The site on this target, a rhodanese domain-containing protein from Odontellaceae, posed a problem of mixed chemistry: acidic and basic side chains lay close together, interspersed with histidines and a few nonpolar groups. The binder was an antibody Fv, numbered here sequentially along each chain. All structures and outcomes were computed, with each effect inferred by comparing predicted complexes, and none was measured.

Target sequence: MDLSSKEEVRKAASDPRVVFIDVRSHEEVSLKSLKRPYIHAPCVVTECNRLEEEGEKLVPEKDVPIVLFCRSGRRASKAKEVLQGMGYTNIFNAGGITDLDHLFED

Starting design: VH: QVQLQQPGTELVNPGASLKMSCKTSGYTDDSNSMHWVKQTPGQGLEWIGAISPGFDGTSYSQKFKGKATLTTDTSSSTAYMQLSSLTSEDSAVYYCARSEDDSIEYWGQGTSVTVSS VL: QIVLTQSPSSLAVSVGEKVTLSCKSSQSLLYEGSKKNYLAWYQQKSGRSPKLLLHWASTRASGVPDRFTGSGSGTDFTLTISSVKAEDLAVYYCQQGVALPYTFGGGTKLEIK

A model of the two together, with the target as the first chain:
């Protein structure tokens, strides 16, 4: 699992161009969602269909900070691989949504 | 094979609280939610709420806020629902059910609750 | 909350007949993020818990016979039983999972003549 450091995620999250992407299932998002703007692009460990099909429409700029999160970081690691293969260069794996929320409360 | 085990029957007094259990066996993915569903005899199904066992994600139908409380014990693979201040309107069958692939797939056999004086 | 309306409320058919059950939603069940319709169908036999037949409108759950098919998108959905068997005696429910609170239809009671 390729987790970014808390300092890297905090710096990325403070950039006004930041894009948060939740890669959890629809049910997970329905039960708890990030309290900041985010894109929902559900992934499983083997595929990230919305990112593969719509990623360039959803995030046109390849160098903006992208903060990925799921429950623990496993699906976010898959999403990072997919986005890197599409030419995105500034991607962070924040791990879980709970860990990400705590960064903003501090 | 995934199985959900619930107590079969509970007879309780009005005004009491009841904490019922739902134990999962044959299932190792803790990212899937546990749902609770009420069925009144001869009536349809009502979604009570759900709890995600992997983190603090709990949601209730508005009708059941203050009536139902959902908890989990991950070490024993058991989910719980507590119903408070029981009345005859709470007499029903209560199912626990676990999701897979964004759908409620595995159902317990239900707990039949009878509230009587 | 999203209201699901099932029709007919009950019907009786002979073994071998084709049955079509309707579920209509007050709001679209199509989620743009996944491009899936979050509509499930359940079968409930008397004295038993519900059994998942279909999810995402048309995806058959494991072990469900081919005679059960689902179709529809958005607000209008159909469960079809291509050749009814005696064991299909049950109440059939639709359920939406697109938005909380999740809701169920009122059910269709299928009887065998």
């Amino acid at each position: 699992m390729d987790l970014s450091s808390k300092e890297e995620v905090r710096k990325a999250a403070s950039d006004p161009r930041v894009v948060f992407i939740d890669v959890r299932s629809h049910e997970e998002v329905s039960l708890k969602s990030l309290k900041r703007p985010y894109i929902h692009a559900p992934c499983v460990v083997t595929e990230c269909n919305r990112l593969e099909e719509e990623g360039e429409k959803l995030v046109p700029e390849k160098d903006v900070p992208i903060v990925l999160f799921c429950r623990s970081g496993r699906r976010a690691s898959k999403a990072k691989e997919v986005l890197q293969g599409m030419g995105y260069t500034n991607i962070f794996n924040a791990g879980g949504i709970t860990d990400l929320d705590h960064l903003f409360e501090d | 094979q995934v199985q959900l085990q619930q107590p079969g029957t509970e007879l309780v007094n009005p005004g009491a609280s009841l904490k019922m259990s739902c134990k999962t066996s044959g299932y190792t993915d803790d990212s899937n939610s546990m749902h609770w569903v009420k069925q009144t005899p001869g009536q349809g199904l009502e979604w009570i709420g759900a709890i995600s066992p992997g983190f603090d994600g709990t949601s209730y139908s508005q009708k059941f806020k203050g009536k139902a409380t959902l908890t989990t014990d991950t070490s024993s693979s058991t989910a719980y629902m507590q119903l408070s201040s029981l009345t005859s309107e709470d007499s029903a069958v209560y199912y626990c059910a676990r999701s897979e692939d964004d759908s409620i797939e595995y159902w317990g056999q239900g707990t039949s609750v009878t509230v009587s004086s | 909350q999203i209201v699901l309306t099932q029709s007919p409320s009950s019907l009786a058919v002979s073994v071998g007949e084709k049955v079509t059950l309707s579920c209509k939603s007050s709001q679209s069940l199509l989620y743009e993020g996944s491009k899936k319709n979050y509509l499930a169908w359940y079968q409930q036999k008397s004295g038993r818990s519900p059994k998942l037949l279909l999810h995402w409108a048309s995806t058959r759950a494991s072990g469900v016979p081919d005679r059960f098919t689902g179709s529809g998108s958005g607000t209008d959905f159909t469960l079809t039983i291509s050749s009814v068997k005696a064991e299909d005696l049950a109440v059939y429910y639709c359920q939406q999972g697109v938005a909380l609170p999740y809701t169920f239809g009122g059910g269709t009671k299928l009887e065998i003549k």

Each variant was made from the best design so far, initially the starting design, and compared with it.

## Variant 1: heavy S33T, light Y31R

Heavy S33 hydrogen-bonded to target E27, while light Y31 lay against target H26 and H40 and hydrogen-bonded to H40. The variant was predicted to lose affinity and was dropped. T33 touched E27 without bonding, and R31 bonded to H26 but left H40. Either loss may have outweighed the bonds gained here and elsewhere.

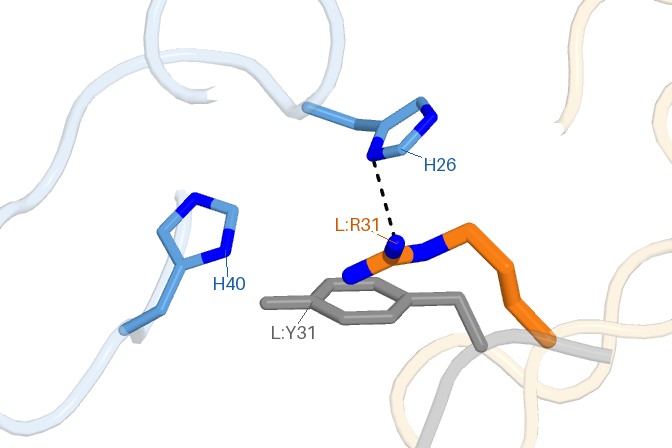
Light Y31R near target H26 and H40, with the old side chain gray, the new one orange and target residues blue. Each close-up shows one of several predicted models, with close polar atoms joined by dashes; some don't hold up in repeat predictions, and the text doesn't count them.

## Variant 2: heavy A50V/D102R

Heavy A50 contacted target L31, and heavy D102 hydrogen-bonded to target S25 and the E27 backbone. Given these replacements, the variant was expected to fall far short of the best design so far. It could not be placed reliably on the target, so contacts offered no explanation. Arginine cannot accept hydrogen bonds as aspartate does, but crowding by valine was also possible.

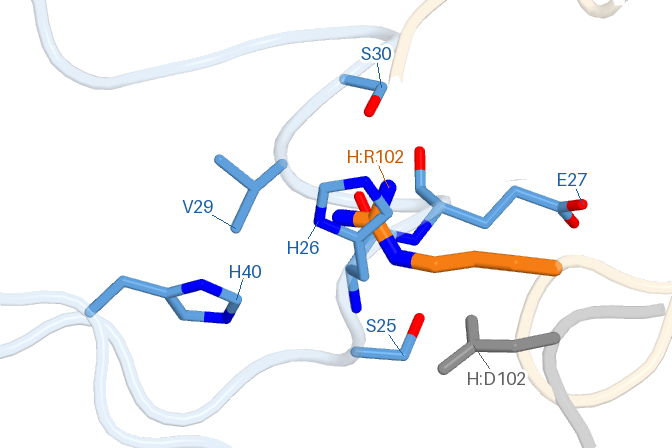
Heavy D102R, laid onto the earlier design's pose, near target S25, H26 and E27.

## Variant 3: heavy F55D/D56G

Heavy F55 rested against target K32, which heavy D56 only grazed. The variant's predicted affinity was higher, and both replacements were carried forward. D55 still touched K32 and formed salt bridges with target R24 and R71, while G56 made no lasting contact. Light Y102 also gained a bond to target E27. The basic patch probably suited a carboxylate despite nearby target E28, although neither replacement was tested alone.

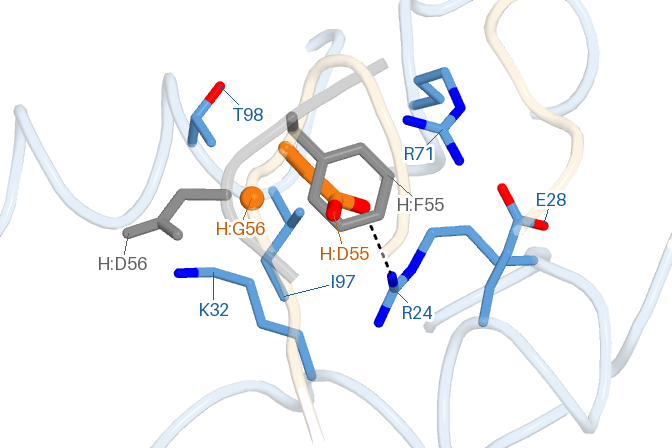
Heavy F55D/D56G near target R24, E28, K32 and R71.

## Variant 4: light Y31F

Light Y31 contacted target H26 and H40, with a hydrogen bond to the latter. The model suggested that Y31F hindered recognition of the target. Phenylalanine kept the ring contacts but lost the bond, which pointed to a useful role for the tyrosine hydroxyl. Tyrosine was retained.

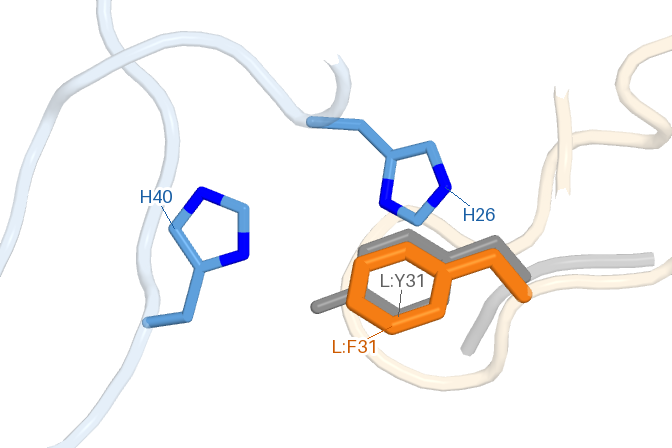
Light Y31F beside target H26 and H40.

## Variant 5: heavy G54Y

Heavy G54 made only glancing contact with target R71. The G54Y variant was predicted to keep about the same affinity and was not adopted. Tyrosine likewise only brushed R71, so the added ring apparently found little to engage.

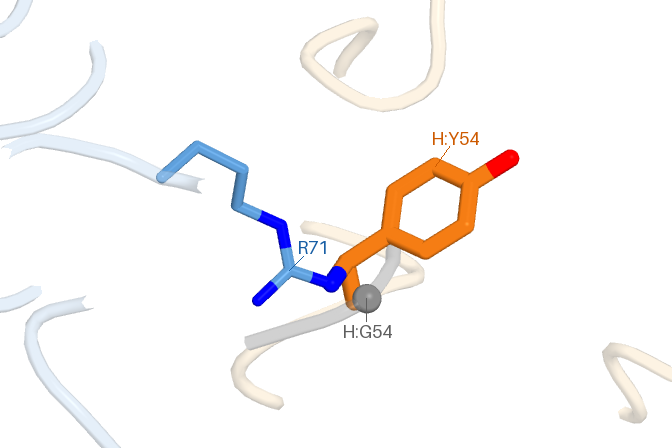
Heavy G54Y near target R71.

## Variant 6: heavy S99L, light V98A

Heavy S99 hydrogen-bonded to target E27, and the backbone of light V98 bonded to target H26. With these replacements, the variant was expected to bind less well than the best design so far. A98 preserved the backbone bond, but L99 touched E27 without bonding, and light Y102 also lost its bond to E27. Depriving this carboxylate of donors was the likelier cause, though it was not isolated.

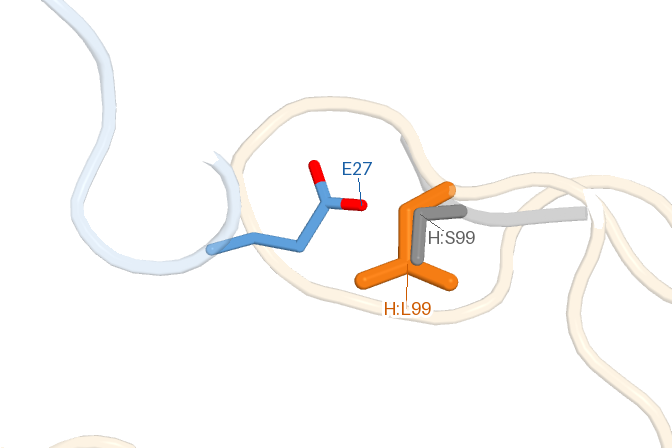
Heavy S99L beside target E27.

## Variant 7: light Y31S

Light Y31 supplied a ring against target H26 and H40 and a hydrogen bond to H40. The Y31S variant's computed affinity was far lower. Serine scarcely reached H26 and lost H40 entirely. A hydroxyl seemed of little use without the ring that positioned it and covered the histidines.

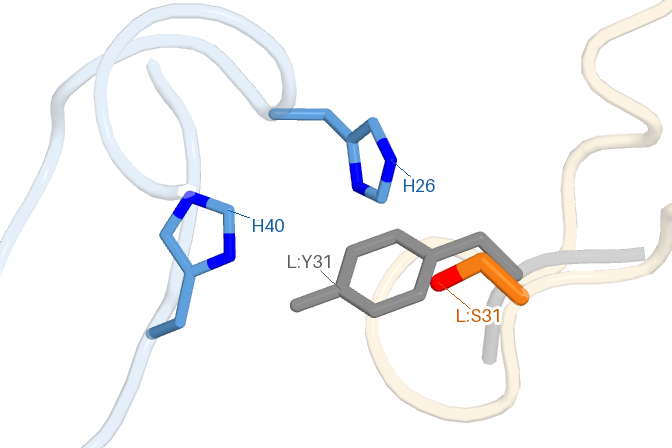
Light Y31S near target H26 and H40.

## Variant 8: heavy G54L/S99L

Heavy G54 skirted target R71, and heavy S99 bonded to target E27. Modelling suggested that this pair impaired recognition. L54 settled against R71, but E27 lost its bonds to heavy positions 99 and 33, and heavy D55 lost its salt bridge to target R24. Both variants containing S99L had fared worse, consistent with a need for a donor there, although G54L may have contributed.

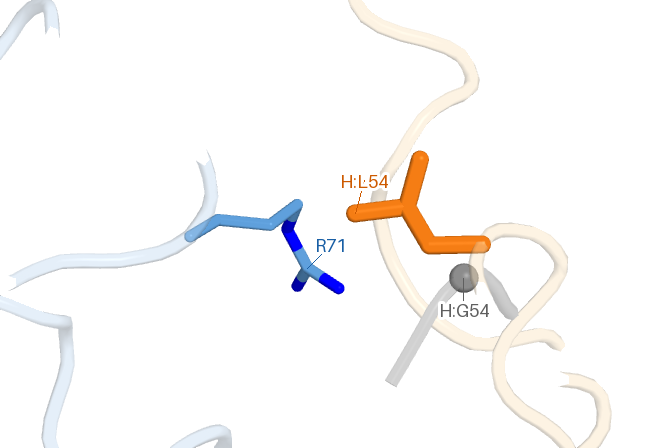
Heavy G54L beside target R71.

## Variant 9: heavy D102E, light V98N

Heavy D102 bonded to target S25 and the E27 backbone, and light V98 bonded through its own backbone to target H26. The variant was predicted to gain affinity, and both replacements were carried forward. E102 lay against S25 and bonded to the backbone of both H26 and E27. N98 kept the backbone bond and added another to H26. The longer acid, the new amide or both probably gripped this helix start better, offsetting the E27 bonds lost by heavy S33 and light Y102.

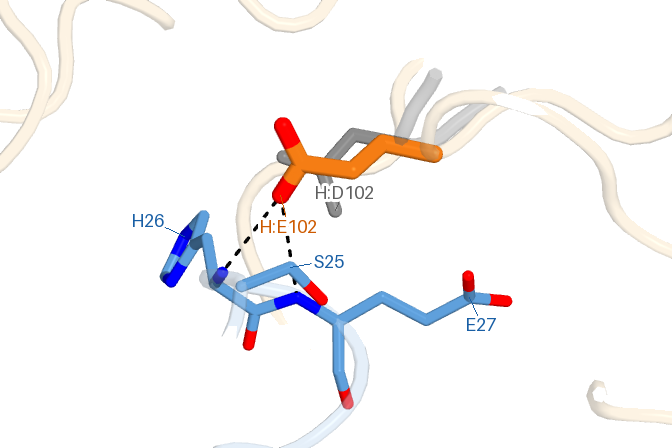
Heavy D102E beside target S25, H26 and E27.

## Variant 10: heavy G54Y

In the updated design, heavy G54 still made little contact with target R71. Given G54Y, the variant was expected to roughly equal the best design so far, and glycine was kept. Y54 now lay against R71 and hydrogen-bonded to target R24 and E28, while light E32 lost a salt bridge to target R50. The added contacts brought no evident net benefit.

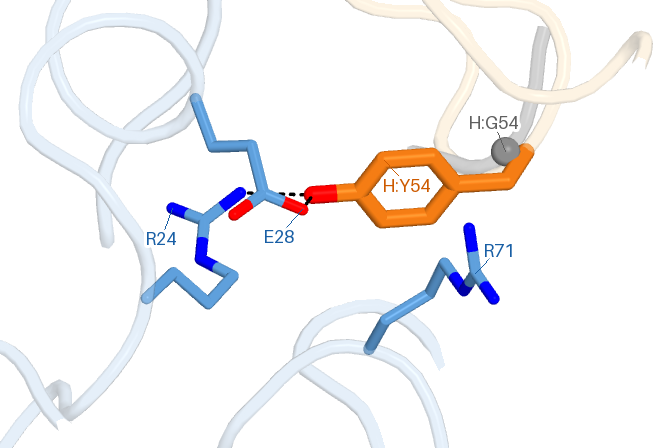
Heavy G54Y among target R24, E28 and R71.

## Variant 11: light Y31L/G97P

Light Y31 engaged target H26 and H40, whereas light G97 only brushed H26. The variant's predicted affinity was much lower. L31 touched H26 alone, and P97 remained marginal. Light N98 lost its added bond to H26, and light E32 and K35 lost salt bridges to target R50 and E54. Removing tyrosine was probably costly again, and proline may have strained CDR-L3.

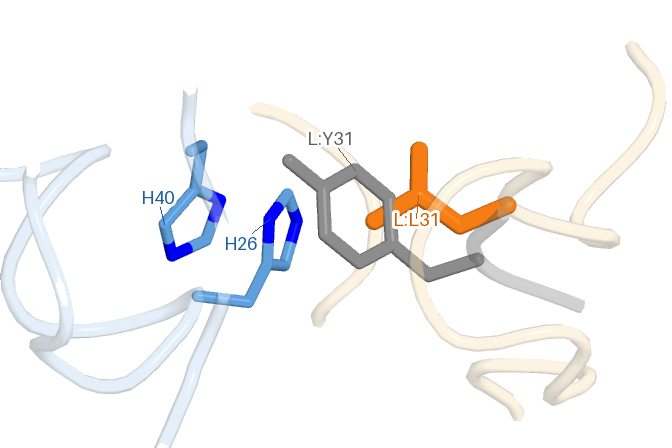
Light Y31L near target H26 and H40.

## Variant 12: light Y31F/G33K

Light Y31 hydrogen-bonded to target H40, and light G33 lay at the fringe of target P42 and R50. The model suggested that these replacements weakened recognition. F31 touched both histidines without bonding, and K33 reached H40 and R50, bringing its positive charge near the arginine. Y31F alone had already been unfavorable, so the effect of lysine remained unclear.

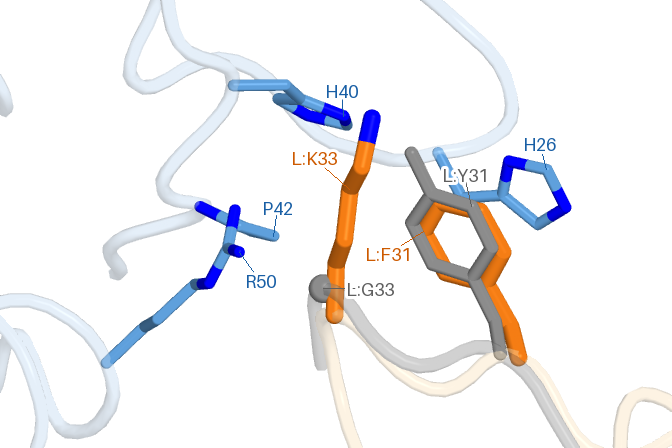
Light Y31F/G33K near target H26, H40, P42 and R50.

## Variant 13: heavy S31Y, light L100G

Heavy S31 lightly touched target R71, and light L100 rested against target S30. The variant was predicted to lose much affinity. The binder shifted, with Y31 meeting target R75 and G100 bonding backbone to backbone with S30. Heavy A50 left target L31, and heavy D55 lost its salt bridge to target R24. Either the added bulk or the missing leucine could have driven the shift.

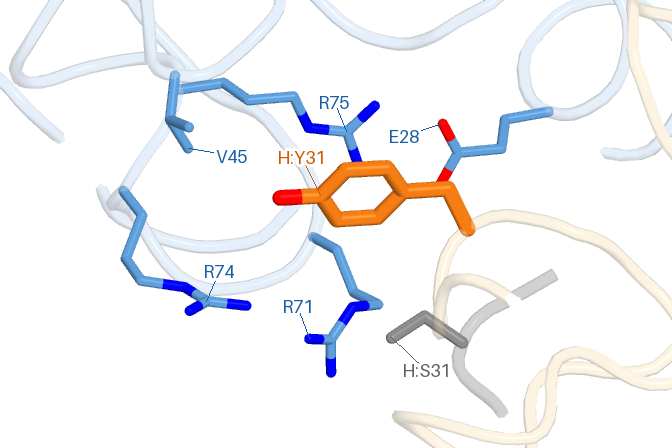
Heavy S31Y, with the old binder laid onto the new pose, near target R71, R74 and R75.

## Variant 14: heavy D55N, light G97D

Heavy D55 paired with target R24 while lying near target E28, and light G97 grazed target H26. With these replacements, the variant was expected to bind far more weakly than the best design so far. N55 only skimmed target K32, R71, I97 and T98, and D97 added no firm contact. Losing the salt bridge plausibly outweighed any relief of repulsion from E28, although G97D may have shared the blame.

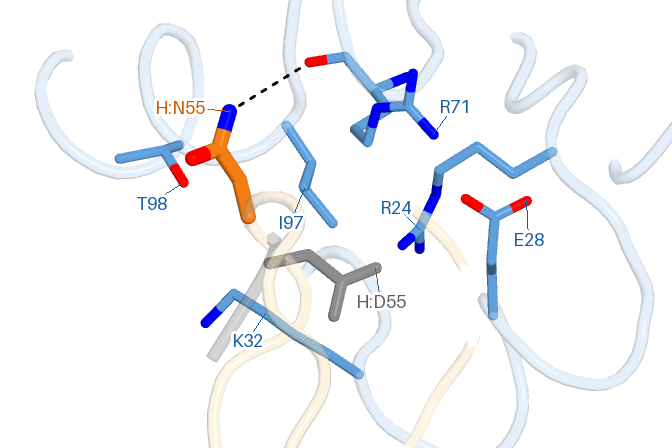
Heavy D55N near target R24, E28, K32 and R71.

## Variant 15: heavy A50S/D55M

Heavy A50 contacted target L31, and heavy D55 formed a salt bridge with target R24. The variant's modelled affinity was far lower. S50 hardly touched L31, and M55 made only faint contact with target R24 and K32. The result again fitted a need for negative charge at heavy 55, but the weakened nonpolar contact could also have mattered.

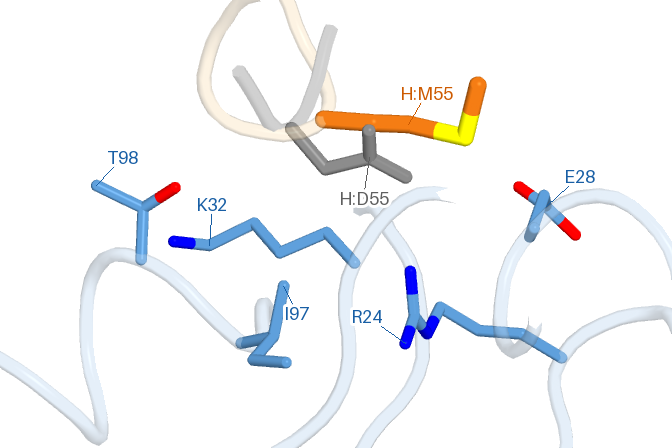
Heavy D55M near target R24, E28 and K32.

## Variant 16: heavy D29N

Heavy D29 formed a salt bridge with target R71. The model suggested that D29N left recognition essentially unaffected, and it was not adopted. N29 made no persistent contact, and light E32 lost its salt bridge to target R50. Both pairings seemed dispensable, perhaps because water competed for them.

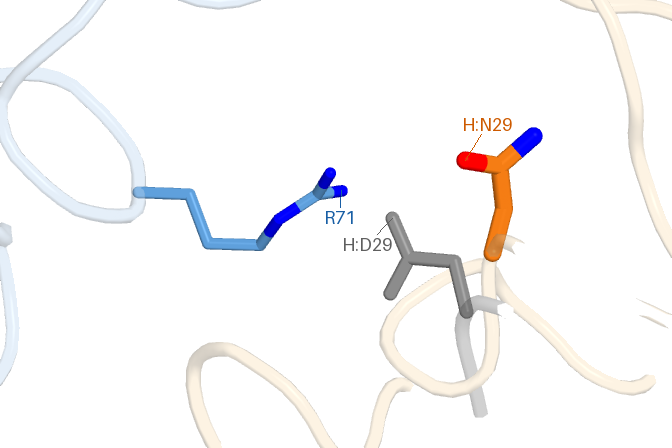
Heavy D29N near target R71.

## Variant 17: light G33P

Light G33 made only slight contact with target P42 and R50. The G33P variant was predicted to gain affinity and was carried forward. Proline nestled against target H40, P42 and R50, although light E32 lost its salt bridge to R50. The compact, uncharged ring probably filled space that glycine left open, and may have stiffened CDR-L1.

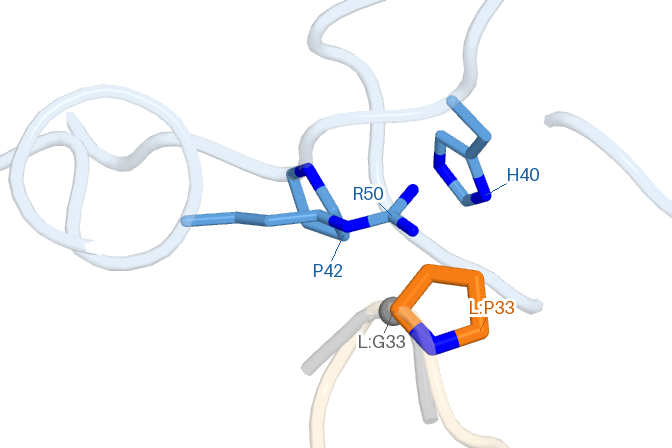
Light G33P beside target H40, P42 and R50.

## Variant 18: heavy S31T

Heavy S31 now lay against target R71 and hydrogen-bonded to it. Given S31T, the variant was expected to bind about as well as the best design so far, and serine was kept. Threonine maintained the contact without the bond, suggesting that this bond contributed little.

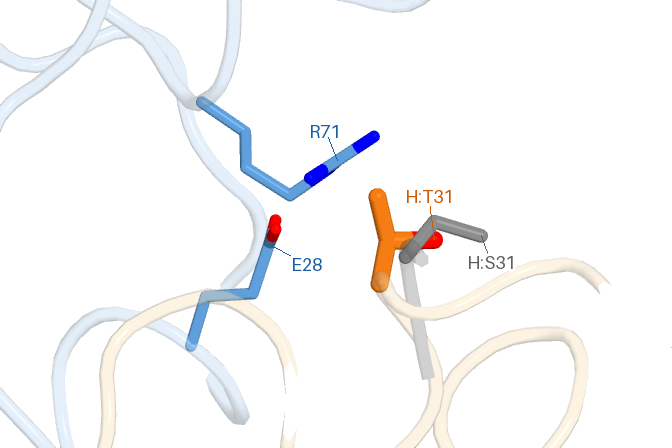
Heavy S31T near target E28 and R71.

## Resulting design

The best design overall carried heavy F55D/D56G/D102E and light G33P/V98N. It was predicted to bind far better than the starting design, with a confidently modelled interface.

Final sequence: VH: QVQLQQPGTELVNPGASLKMSCKTSGYTDDSNSMHWVKQTPGQGLEWIGAISPGDGGTSYSQKFKGKATLTTDTSSSTAYMQLSSLTSEDSAVYYCARSEDESIEYWGQGTSVTVSS VL: QIVLTQSPSSLAVSVGEKVTLSCKSSQSLLYEPSKKNYLAWYQQKSGRSPKLLLHWASTRASGVPDRFTGSGSGTDFTLTISSVKAEDLAVYYCQQGNALPYTFGGGTKLEIK

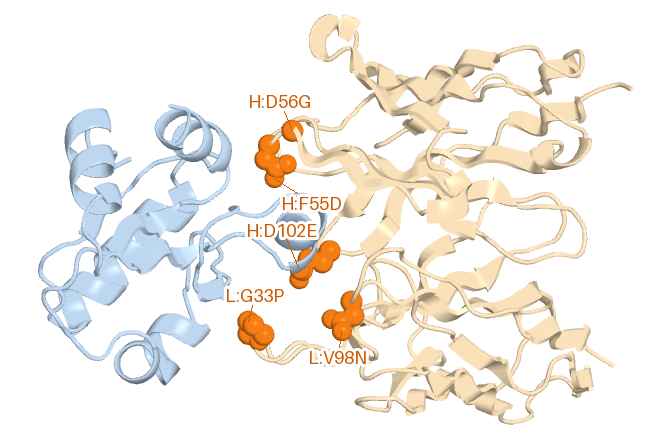
The whole final complex, with the target pale blue, the binder pale orange and side chains that differ from the start as orange spheres.

## What the predictions favored

The clearest preference was for tyrosine at light 31, offering a ring to target H26 and H40 and a hydroxyl to H40. Beside it, proline at light 33 suited target H40, P42 and R50. Evidence from paired replacements favored aspartate at heavy 55 facing target R24, glutamate at heavy 102 against the backbone of target H26 and E27, and asparagine at light 98 bonding to H26. Target E27 appeared to want donors such as heavy S99 and H35, while nonpolar heavy A50 and light L100 remained against target L31 and S30.

Heavy 29 and 54 tolerated D29N and G54Y, and heavy 31 tolerated threonine, all without predicted gain. The predictions argued against replacing light Y31 and, less directly, against neutralizing heavy 55, putting leucine at heavy 99 or arginine at heavy 102, replacing light G97, or combining bulk at heavy 31 with loss of light L100.